Designing a minibinder for a pyridoxamine 5'-phosphate oxidase family protein

The target, a pyridoxamine 5'-phosphate oxidase family protein from Actinomycetes: MSDELQYLDPAACLALIERVTVGRIAWSEDDGTVTILPVNFVMDGEALVFTTAPGAKLDAVRGGRPLTFEADDLEPALRTAWSVLITGQAEIVTDPDETERLRELPLNPWIRSPKDLFVRLTPRQISGRRLPLHPGGVTTEHIDPADESP

The starting binder, 66 residues long: DLRIRFQLSLAEVQELARKFGNPIDFDNLPRSPKDPTRPPQIVDVGLIPLYVFEKDGKLFLEEVPQ

Predicted structure:
């Protein structure tokens, strides 16, 4: 069995991230450090939507910095995992009709405040990788397809 | 051409079915991926579909060929 990483096309990346509800948003600070914070998110078409309150996330969005989003999942029993990175520009949603529409999406942030704003991240670059199924930690058999019977 | 079968416990297969939202009829598992007498049962793990079957009292997963 090959341990080779599989590179995923953007469509597969988007399909995978719809399977989780928590990701991470990252940006660089002026002093060269990187800030990473968890977010609950939902997909709106090919864009990502999350909320923010006043604080570091909102400051990064208003500063116009490119944001990187990361999501992943691990299945230990089969030693398989995927990770997706999305880099793009974020905008605060200010249009009242869009705000009302976004409230209907199944975004369930763990902390809610009436001051929360919607942020939409439009992807510019999408990349993803998957570690294929790996036999480490489970019992495996090698079967010649010609020998299989019902 | 070799195929890999992953042997898992009942608890492990039940957890995969729950985690990935795949209903599995554990009372009617096929005895192989090609068992013509029972419907195929499949769990999708991260866009990797896997047959679920039972042989000799043991549970197995095997990747569905692309």
């Amino acid at each position: 069995m090959s341990d080779e990483l599989q590179y995923l096309d953007p469509a597969a990346c988007l399909a995978l991230i719809e399977r989780v509800t928590v990701g991470r948003i990252a940006w660089s600070e002026d002093d060269g450090t990187v800030t990473i914070l968890p977010v609950n998110f939902v997909m709106d078409g090919e864009a990502l939507v999350f909320t923010t309150a006043p604080g570091a996330k909102l400051d990064a969005v208003r500063g116009g910095r490119p944001l990187t989003f990361e999501a992943d999942d691990l299945e230990p029993a089969l030693r398989t995992a995927w990770s997706v990175l999305i880099t793009g520009q974020a905008e605060i949603v200010t249009d009242p009709d869009e705000t009302e529409r976004l409230r209907e999406l199944p975004l369930n942030p763990w902390i809610r405040s009436p001051k929360d704003l919607f942020v939409r991240l439009t992807p510019r670059q999408i990349s993803g990788r998957r570690l294929p199924l790996h036999p480490g930690g489970v019992t495996t058999e090698h079967i010649d397809p010609a020998d299989e019977s019902p | 051409d070799l195929r890999i079968r992953f042997q898992l416990s009942l608890a492990e297969v039940q957890e995969l079915a729950r985690k990935f939202g795949n209903p599995i009829d554990f009372d009617n598992l096929p005895r192989s991926p090609k068992d013509p007498t029972r419907p195929p049962q499949i769990v999708d793990v991260g866009l990797i579909p896997l047959y679920v079957f039972e042989k000799d009292g043991k549970l197995f997963l095997e990747e569905v060929p692309q």

The site on the target includes a helical patch (Ala12, Ala15, Leu16, Arg19), an acidic pair (Asp73, Glu75) near the nonpolar Leu78, and the stretch running from Arg130 and Leu133 toward the C-terminus. All structures here are modeled, so every effect on binding is a prediction, with no measurement behind it. Each mutant is compared with the running best, initially the starting binder.

What happens on changing binder lysine 34 to asparagine and aspartate 35 to isoleucine?

Result: Computed binding holds level, and neither edit is kept. Binder Asn34 hydrogen-bonds to target Glu148, which Ile35 only grazes. Binder Arg3 loses its salt bridge to that glutamate, so gain and loss may cancel.

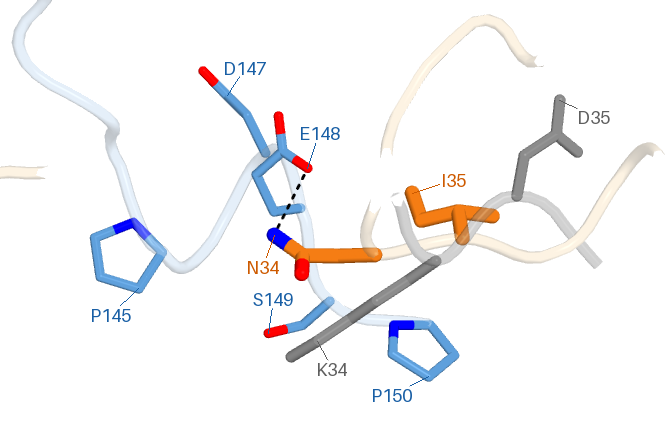
Lysine 34 to asparagine and aspartate 35 to isoleucine, with old side chains gray, new ones orange, and target residues, including Glu148 and Pro150, blue. Throughout, dashed lines are the polar contacts of just the one model drawn; a bond that most other predictions lack is treated as absent in the text.

What about glutamine 7 to threonine, aspartate 44 to tryptophan and glycine 46 to leucine?

Result: This mutant is predicted to weaken binding and is dropped. Its placement is uncertain, but tryptophan cannot reproduce the salt bridge from binder Asp44 to target Arg19. Leucine also adds bulk where the binder's backbone hydrogen-bonds to target Arg130.

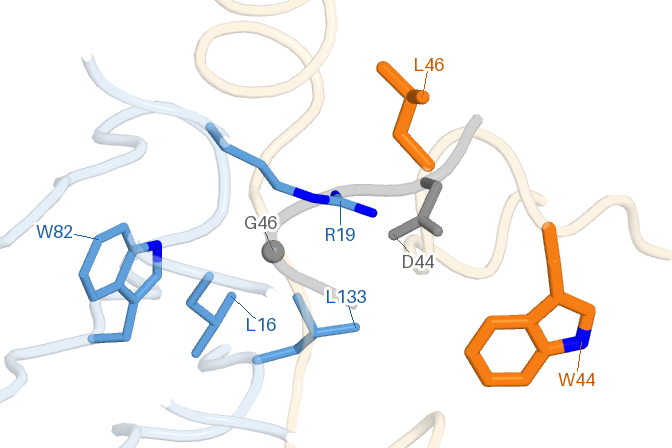
Glycine 46 to leucine and aspartate 44 to tryptophan, overlaid on the earlier pose near target Leu16, Arg19 and Trp82.

How do leucine 2 to isoleucine, isoleucine 4 to methionine and glutamate 63 to valine fare?

Result: Expected affinity is about the same, so the running best stands. The original residues touch target His142, Met1, Thr140 and Leu133. The mutant has no reliable pose, leaving the tie unexplained.

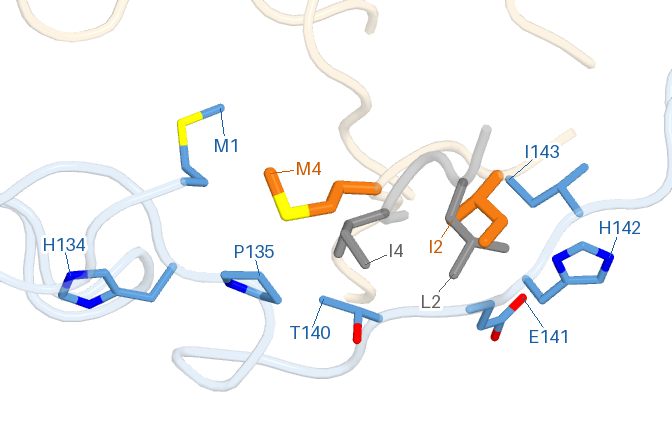
Isoleucine 4 to methionine and leucine 2 to isoleucine, near target Met1, Thr140 and His142.

What follows from leucine 2 to lysine, phenylalanine 6 to isoleucine and glutamine 7 to asparagine?

Result: Computed binding goes down, and the edits are discarded. Binder Phe6 nestles among target residues including Leu78, Leu133 and Val138. Losing that ring, or the contact of binder Leu2 with target His142, may matter, but the new contacts are uncertain.

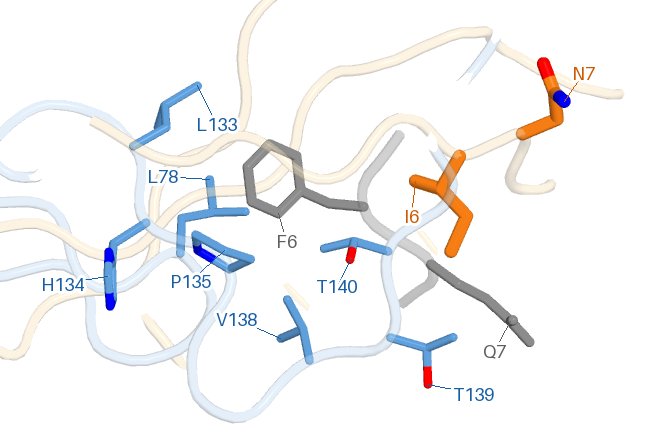
Phenylalanine 6 to isoleucine and glutamine 7 to asparagine, overlaid on the earlier pose near target Leu78, Leu133 and Thr139.

What do leucine 2 to valine and proline 36 to alanine do?

Result: The predicted effect is neutral, and neither is retained. Binder Val2 rests against target His142 as leucine does, while loop position 36 makes no lasting target contact either way.

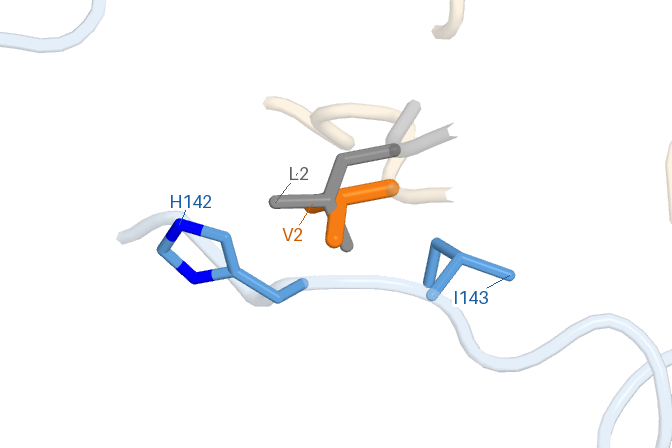
Leucine 2 to valine, beside target His142 and Ile143.

How does the binder respond to leucine 61 to arginine and glutamate 63 to aspartate?

Result: The pair is expected to hurt binding and is set aside. The original strand residues lie against target Leu78 and Leu133, respectively. A new charge and a shorter side chain may suit those leucines poorly, though no dependable pose confirms this.

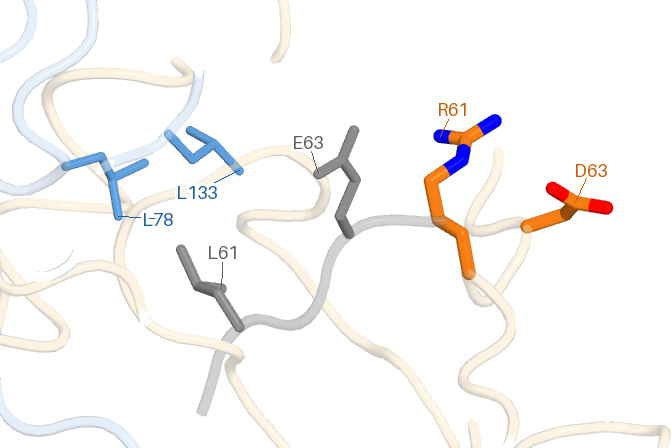
Leucine 61 to arginine and glutamate 63 to aspartate, overlaid on the earlier pose near target Leu78 and Leu133.

What comes of leucine 16 to isoleucine and phenylalanine 20 to tyrosine, in the binder's helix?

Result: Computed binding goes up, making this the running best. Both positions still touch target Glu75, and Ile16 also reaches target Leu78. Tyr20 hydrogen-bonds to target Asp73, whose carboxylate is a natural partner for a hydroxyl. Either edit could contribute.

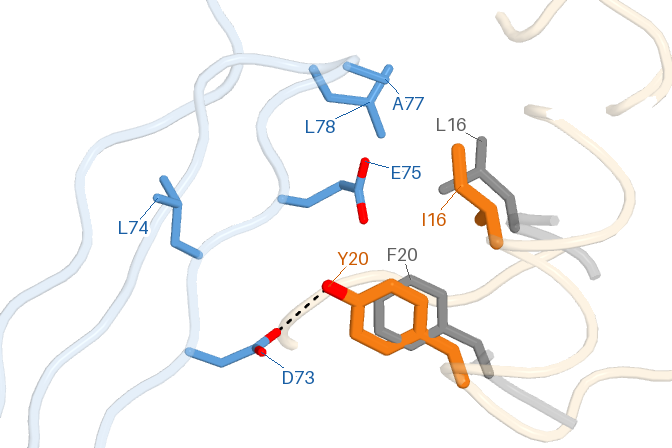
Phenylalanine 20 to tyrosine and leucine 16 to isoleucine, near target Asp73, Glu75 and Leu78.

What about leucine 2 to lysine with isoleucine 16 to alanine?

Result: This mutant is expected to reduce affinity and is not kept. Both positions lose steady contact with the target, alanine probably being too short to reach its Glu75 and Leu78. Binder Asp44 also loses its salt bridge to target Arg19.

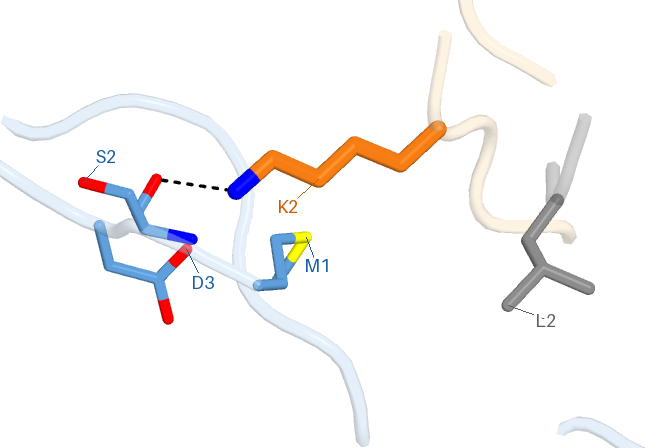
Leucine 2 to lysine near target Met1, Ser2 and Asp3, with the old binder overlaid on the new pose.

How do leucine 2 to proline and lysine 19 to arginine compare with the running best?

Result: Predicted binding is essentially unchanged, so neither edit carries forward. Binder Pro2 still meets target His142. The arginine, positive like lysine, preserves the salt bridges to target Asp73 and Glu75 and the hydrogen bond to the target's Leu74 backbone.

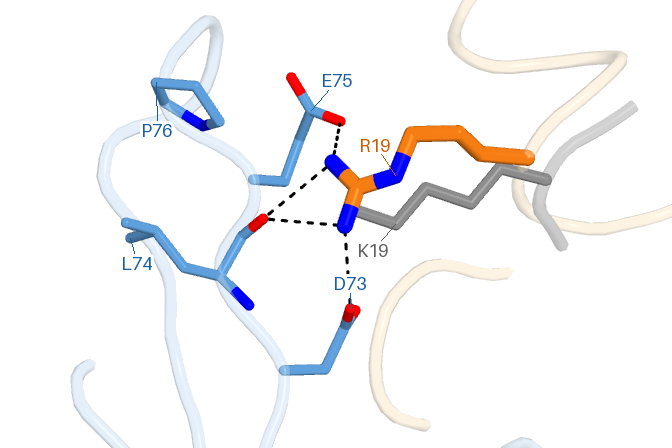
Lysine 19 to arginine, beside target Asp73, Leu74 and Glu75.

What is the effect of phenylalanine 6 to leucine and glutamate 15 to arginine?

Result: Together they are predicted to strengthen binding, and both are kept. Binder Glu15 has no steady partner on the target, whereas Arg15 forms a salt bridge with its Glu75. Position 6 trades contacts around target Leu78 and Leu133 for Pro135 and Thr140. Better charge matching is a plausible cause, but is not tested alone.

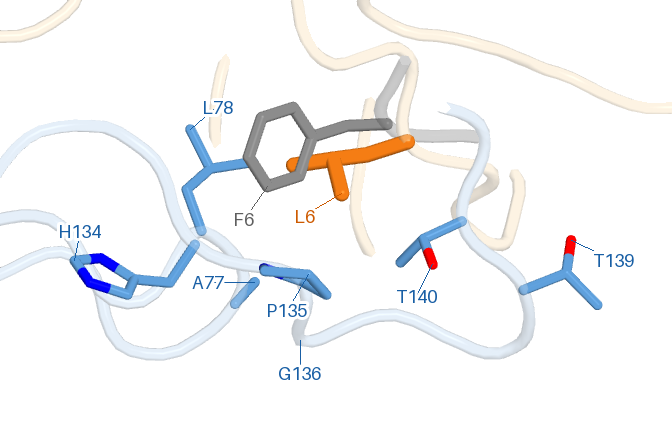
Phenylalanine 6 to leucine, near target Leu78, Pro135 and Thr140.

What happens with tyrosine 20 to lysine and glutamate 62 to isoleucine?

Result: The predicted effect is negative, and the running best stays. Binder Ile62 removes a negative charge near target Glu148 and touches target Ile143. That apparently cannot offset the loss of hydrogen bonds from binder Tyr20 and Lys19 to target Asp73 and Leu74. Despite its charge, the new lysine only brushes target Glu18.

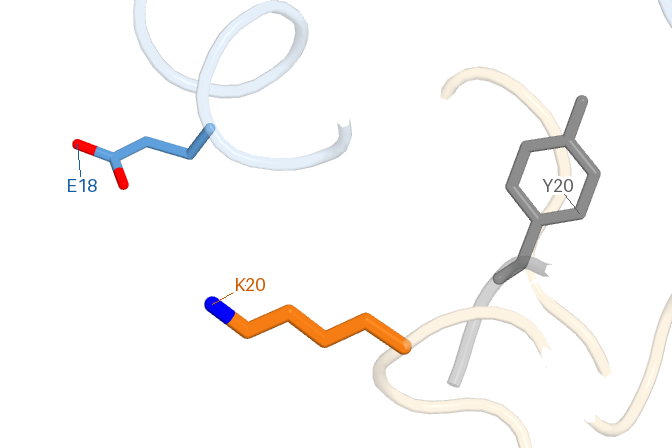
Tyrosine 20 to lysine near target Glu18, with the old binder overlaid on the new pose.

How do leucine 6 to valine and valine 45 to isoleucine fare?

Result: They are expected to enhance affinity and join the running best. Binder Val6 lies against target Leu78 and Leu133, while the larger Ile45 keeps target Leu78 and adds Thr80. The pair may fit this largely nonpolar surface more closely.

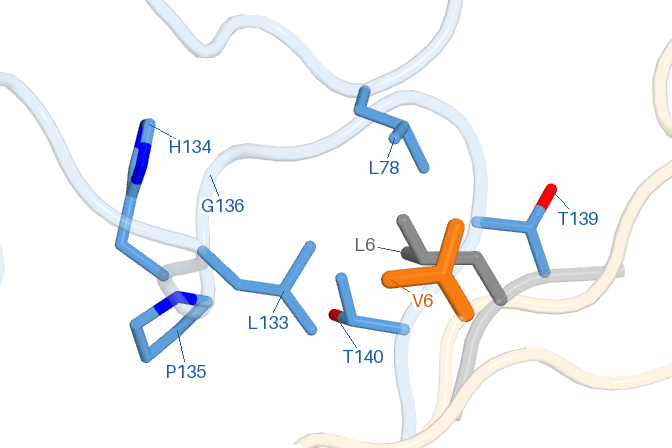
Leucine 6 to valine, near target Leu78, Leu133 and Pro135.

What follows from arginine 3 to methionine, isoleucine 4 to phenylalanine and arginine 5 to threonine?

Result: The predicted effect is positive, and all three carry forward. The pose changes: backbone hydrogen bonds with target Glu141 and Ile143 give way to backbone pairing between binder Met3 and target Gly136, and the salt bridge to target Glu148 goes. Binder Phe4 takes over from Val6 against target Leu78 and Leu133, while binder Thr5 makes only glancing contact. The broad ring may suit those leucines, but the rearrangement prevents crediting one edit.

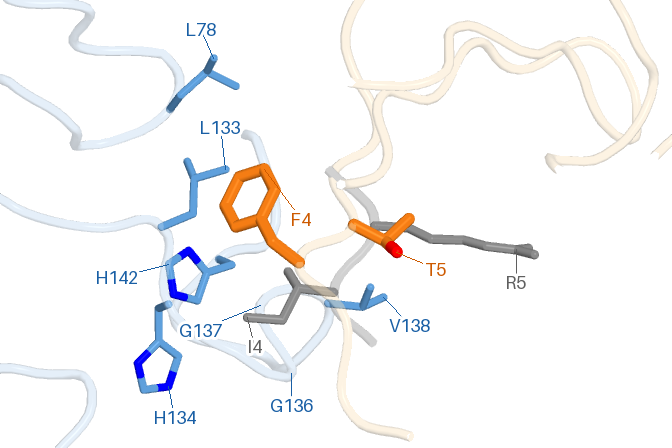
Isoleucine 4 to phenylalanine and arginine 5 to threonine near target Leu78, Leu133 and Val138, with the old binder overlaid on the new pose.

What do methionine 3 to asparagine and threonine 5 to methionine do?

Result: Computed binding stays about level, and the edits are left behind. Binder Asn3 and Met5 only skim target Gly136 and Val138. The backbone pairing at position 3 disappears, suggesting it contributes little.

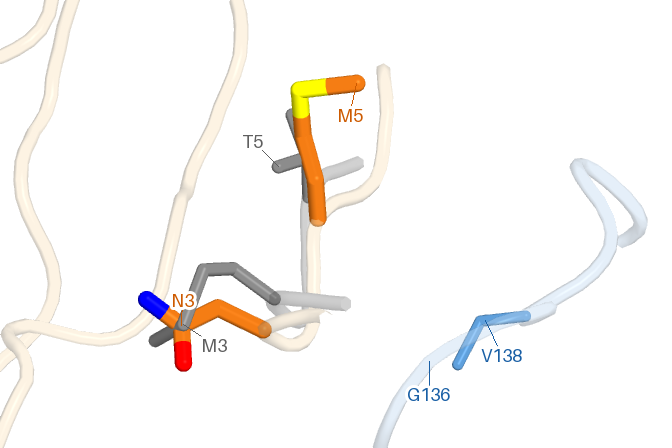
Threonine 5 to methionine and methionine 3 to asparagine, near target Gly136 and Val138.

What about leucine 8 to alanine and tyrosine 20 to arginine?

Result: Computed binding goes down sharply, and the mutant is dropped. Binder Leu8 only grazes target Ala77 and Leu78, so suspicion falls on losing the tyrosine's hydrogen bond to target Asp73. However, the pose is unreliable, and alanine could also disturb the binder's fold.

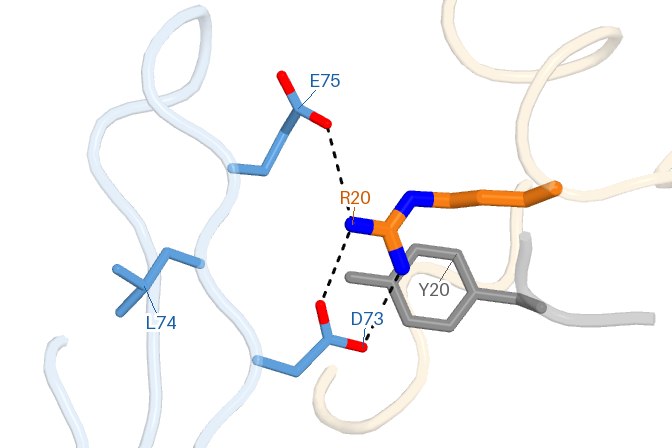
Tyrosine 20 to arginine, near target Asp73, Leu74 and Glu75.

What happens on swapping loop neighbors, glycine 46 to leucine and leucine 47 to glycine?

Result: The swap is predicted to weaken binding greatly and is rejected. Glycine cannot fill the place of binder Leu47 against target Ala12, Ala15 and Leu16. In an altered pose, Leu46 meets target residues including Thr80 and Trp82, but binder Tyr20 loses target Asp73 and binder Lys19 loses its bridge to target Glu75. The new contacts seem a poor exchange.

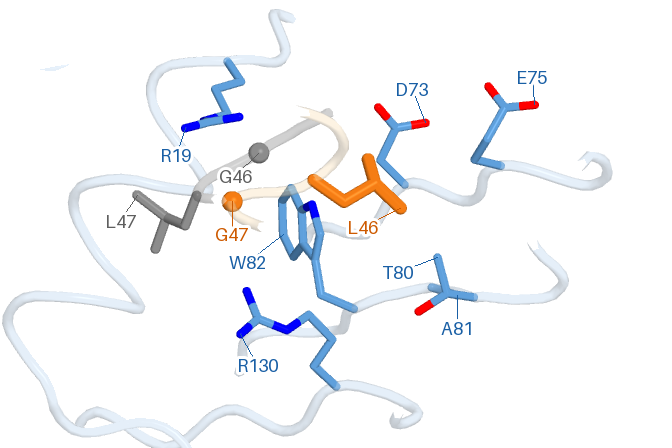
Glycine 46 to leucine and leucine 47 to glycine, near target Arg19, Thr80, Trp82 and Arg130.

How does the binder respond to phenylalanine 4 to leucine and glutamine 7 to aspartate?

Result: These edits are expected to hurt binding, so neither stays. The binder repositions, and its Leu4 leaves target Leu78 and Leu133 for faint contact with Thr139 and Thr140. Position 7 has little target contact before or after, making the lost ring the likelier cause.

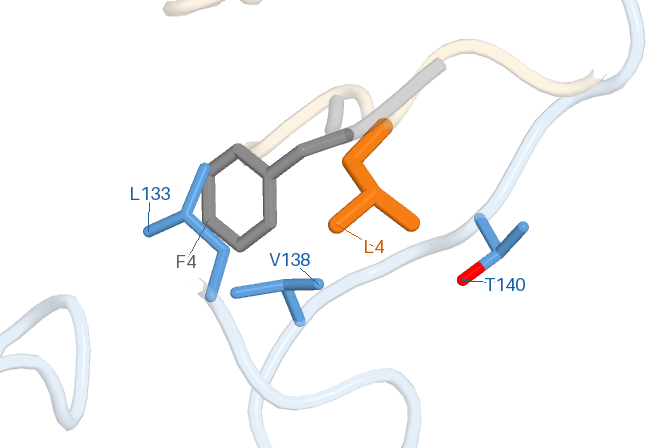
Phenylalanine 4 to leucine near target Leu133, Val138 and Thr140, with the old binder overlaid on the new pose.

What comes of glutamate 12 to lysine with lysine 19 to arginine?

Result: The predicted effect is strongly negative, and both are discarded. Arginine at binder position 19 is tolerated in an earlier mutant, which points tentatively to the charge reversal at 12. Yet Glu12 scarcely meets target Ala77 and the new pose is uncertain, so contacts do not explain the drop.

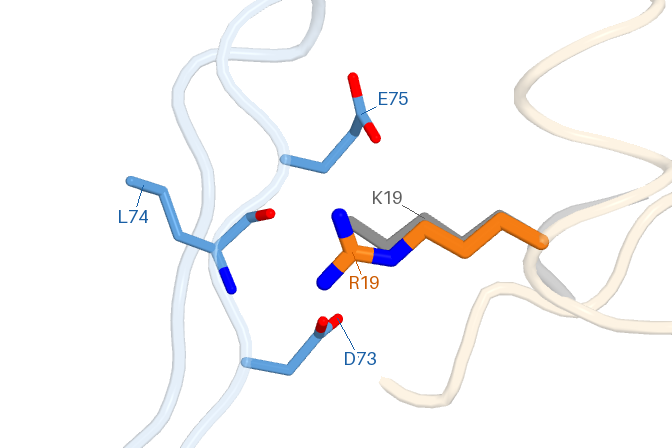
Lysine 19 to arginine, overlaid on the earlier pose near target Asp73, Leu74 and Glu75.

What is the effect of tyrosine 20 to lysine and glutamate 63 to tyrosine?

Result: This mutant is expected to reduce affinity substantially and is not adopted. It removes the tyrosine that bonds to target Asp73 and puts a bulky ring where binder Glu63 meets target Leu133. With no trustworthy pose, either or both could be responsible.

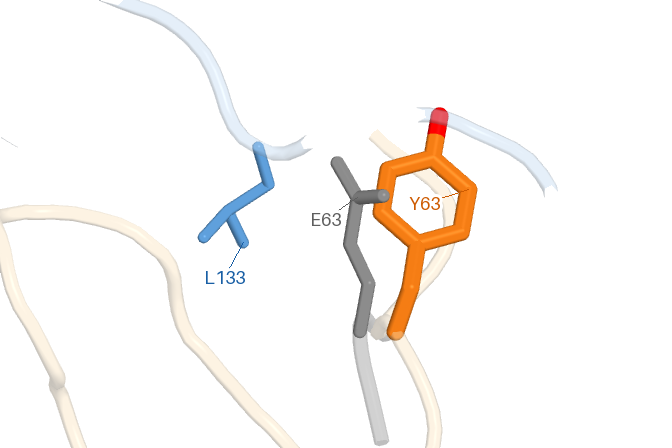
Glutamate 63 to tyrosine, overlaid on the earlier pose near target Leu133.

The overall best design has a confidently modeled interface and is predicted to bind far better than the start. It carries Met3, Phe4, Thr5, Val6, Arg15, Ile16, Tyr20 and Ile45.

Its sequence: DLMFTVQLSLAEVQRIARKYGNPIDFDNLPRSPKDPTRPPQIVDIGLIPLYVFEKDGKLFLEEVPQ

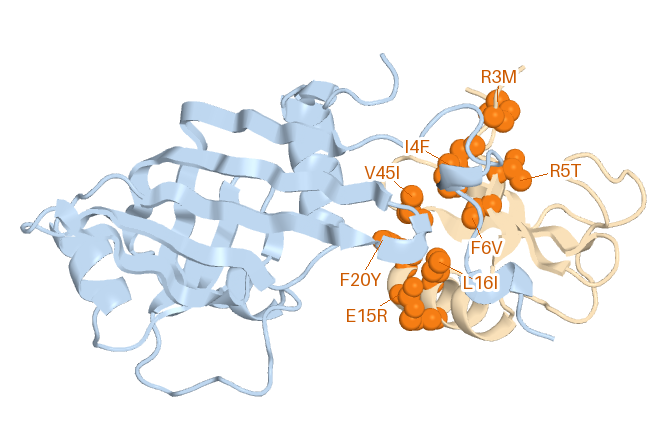
The whole final complex, with the target pale blue, the binder pale orange, and side chains that differ from the start as orange spheres.

Because the edits come in groups, preferences at single positions are inferences. Facing target Asp73 and Glu75, the predictions favor a binder helix with positive side chains at 15 and 19, isoleucine at 16 and a hydrogen-bonding tyrosine at 20. Over target Leu78 and Leu133, they favor nonpolar cover from binder Phe4, Ile45 and Ile48, with Glu63 alongside. They also favor keeping binder Asp44 paired with target Arg19, binder Gly46 bonded through its backbone to target Arg130, and binder Leu47 against the target's helical patch.

Binder positions 3, 5 and 34 to 36 appear more tolerant. The predictions argue against combinations that put lysine or arginine at 20, lysine at 2 or 12, arginine at 61 or leucine at 46, and against those that shrink the nonpolar side chains at 4, 16 or 47.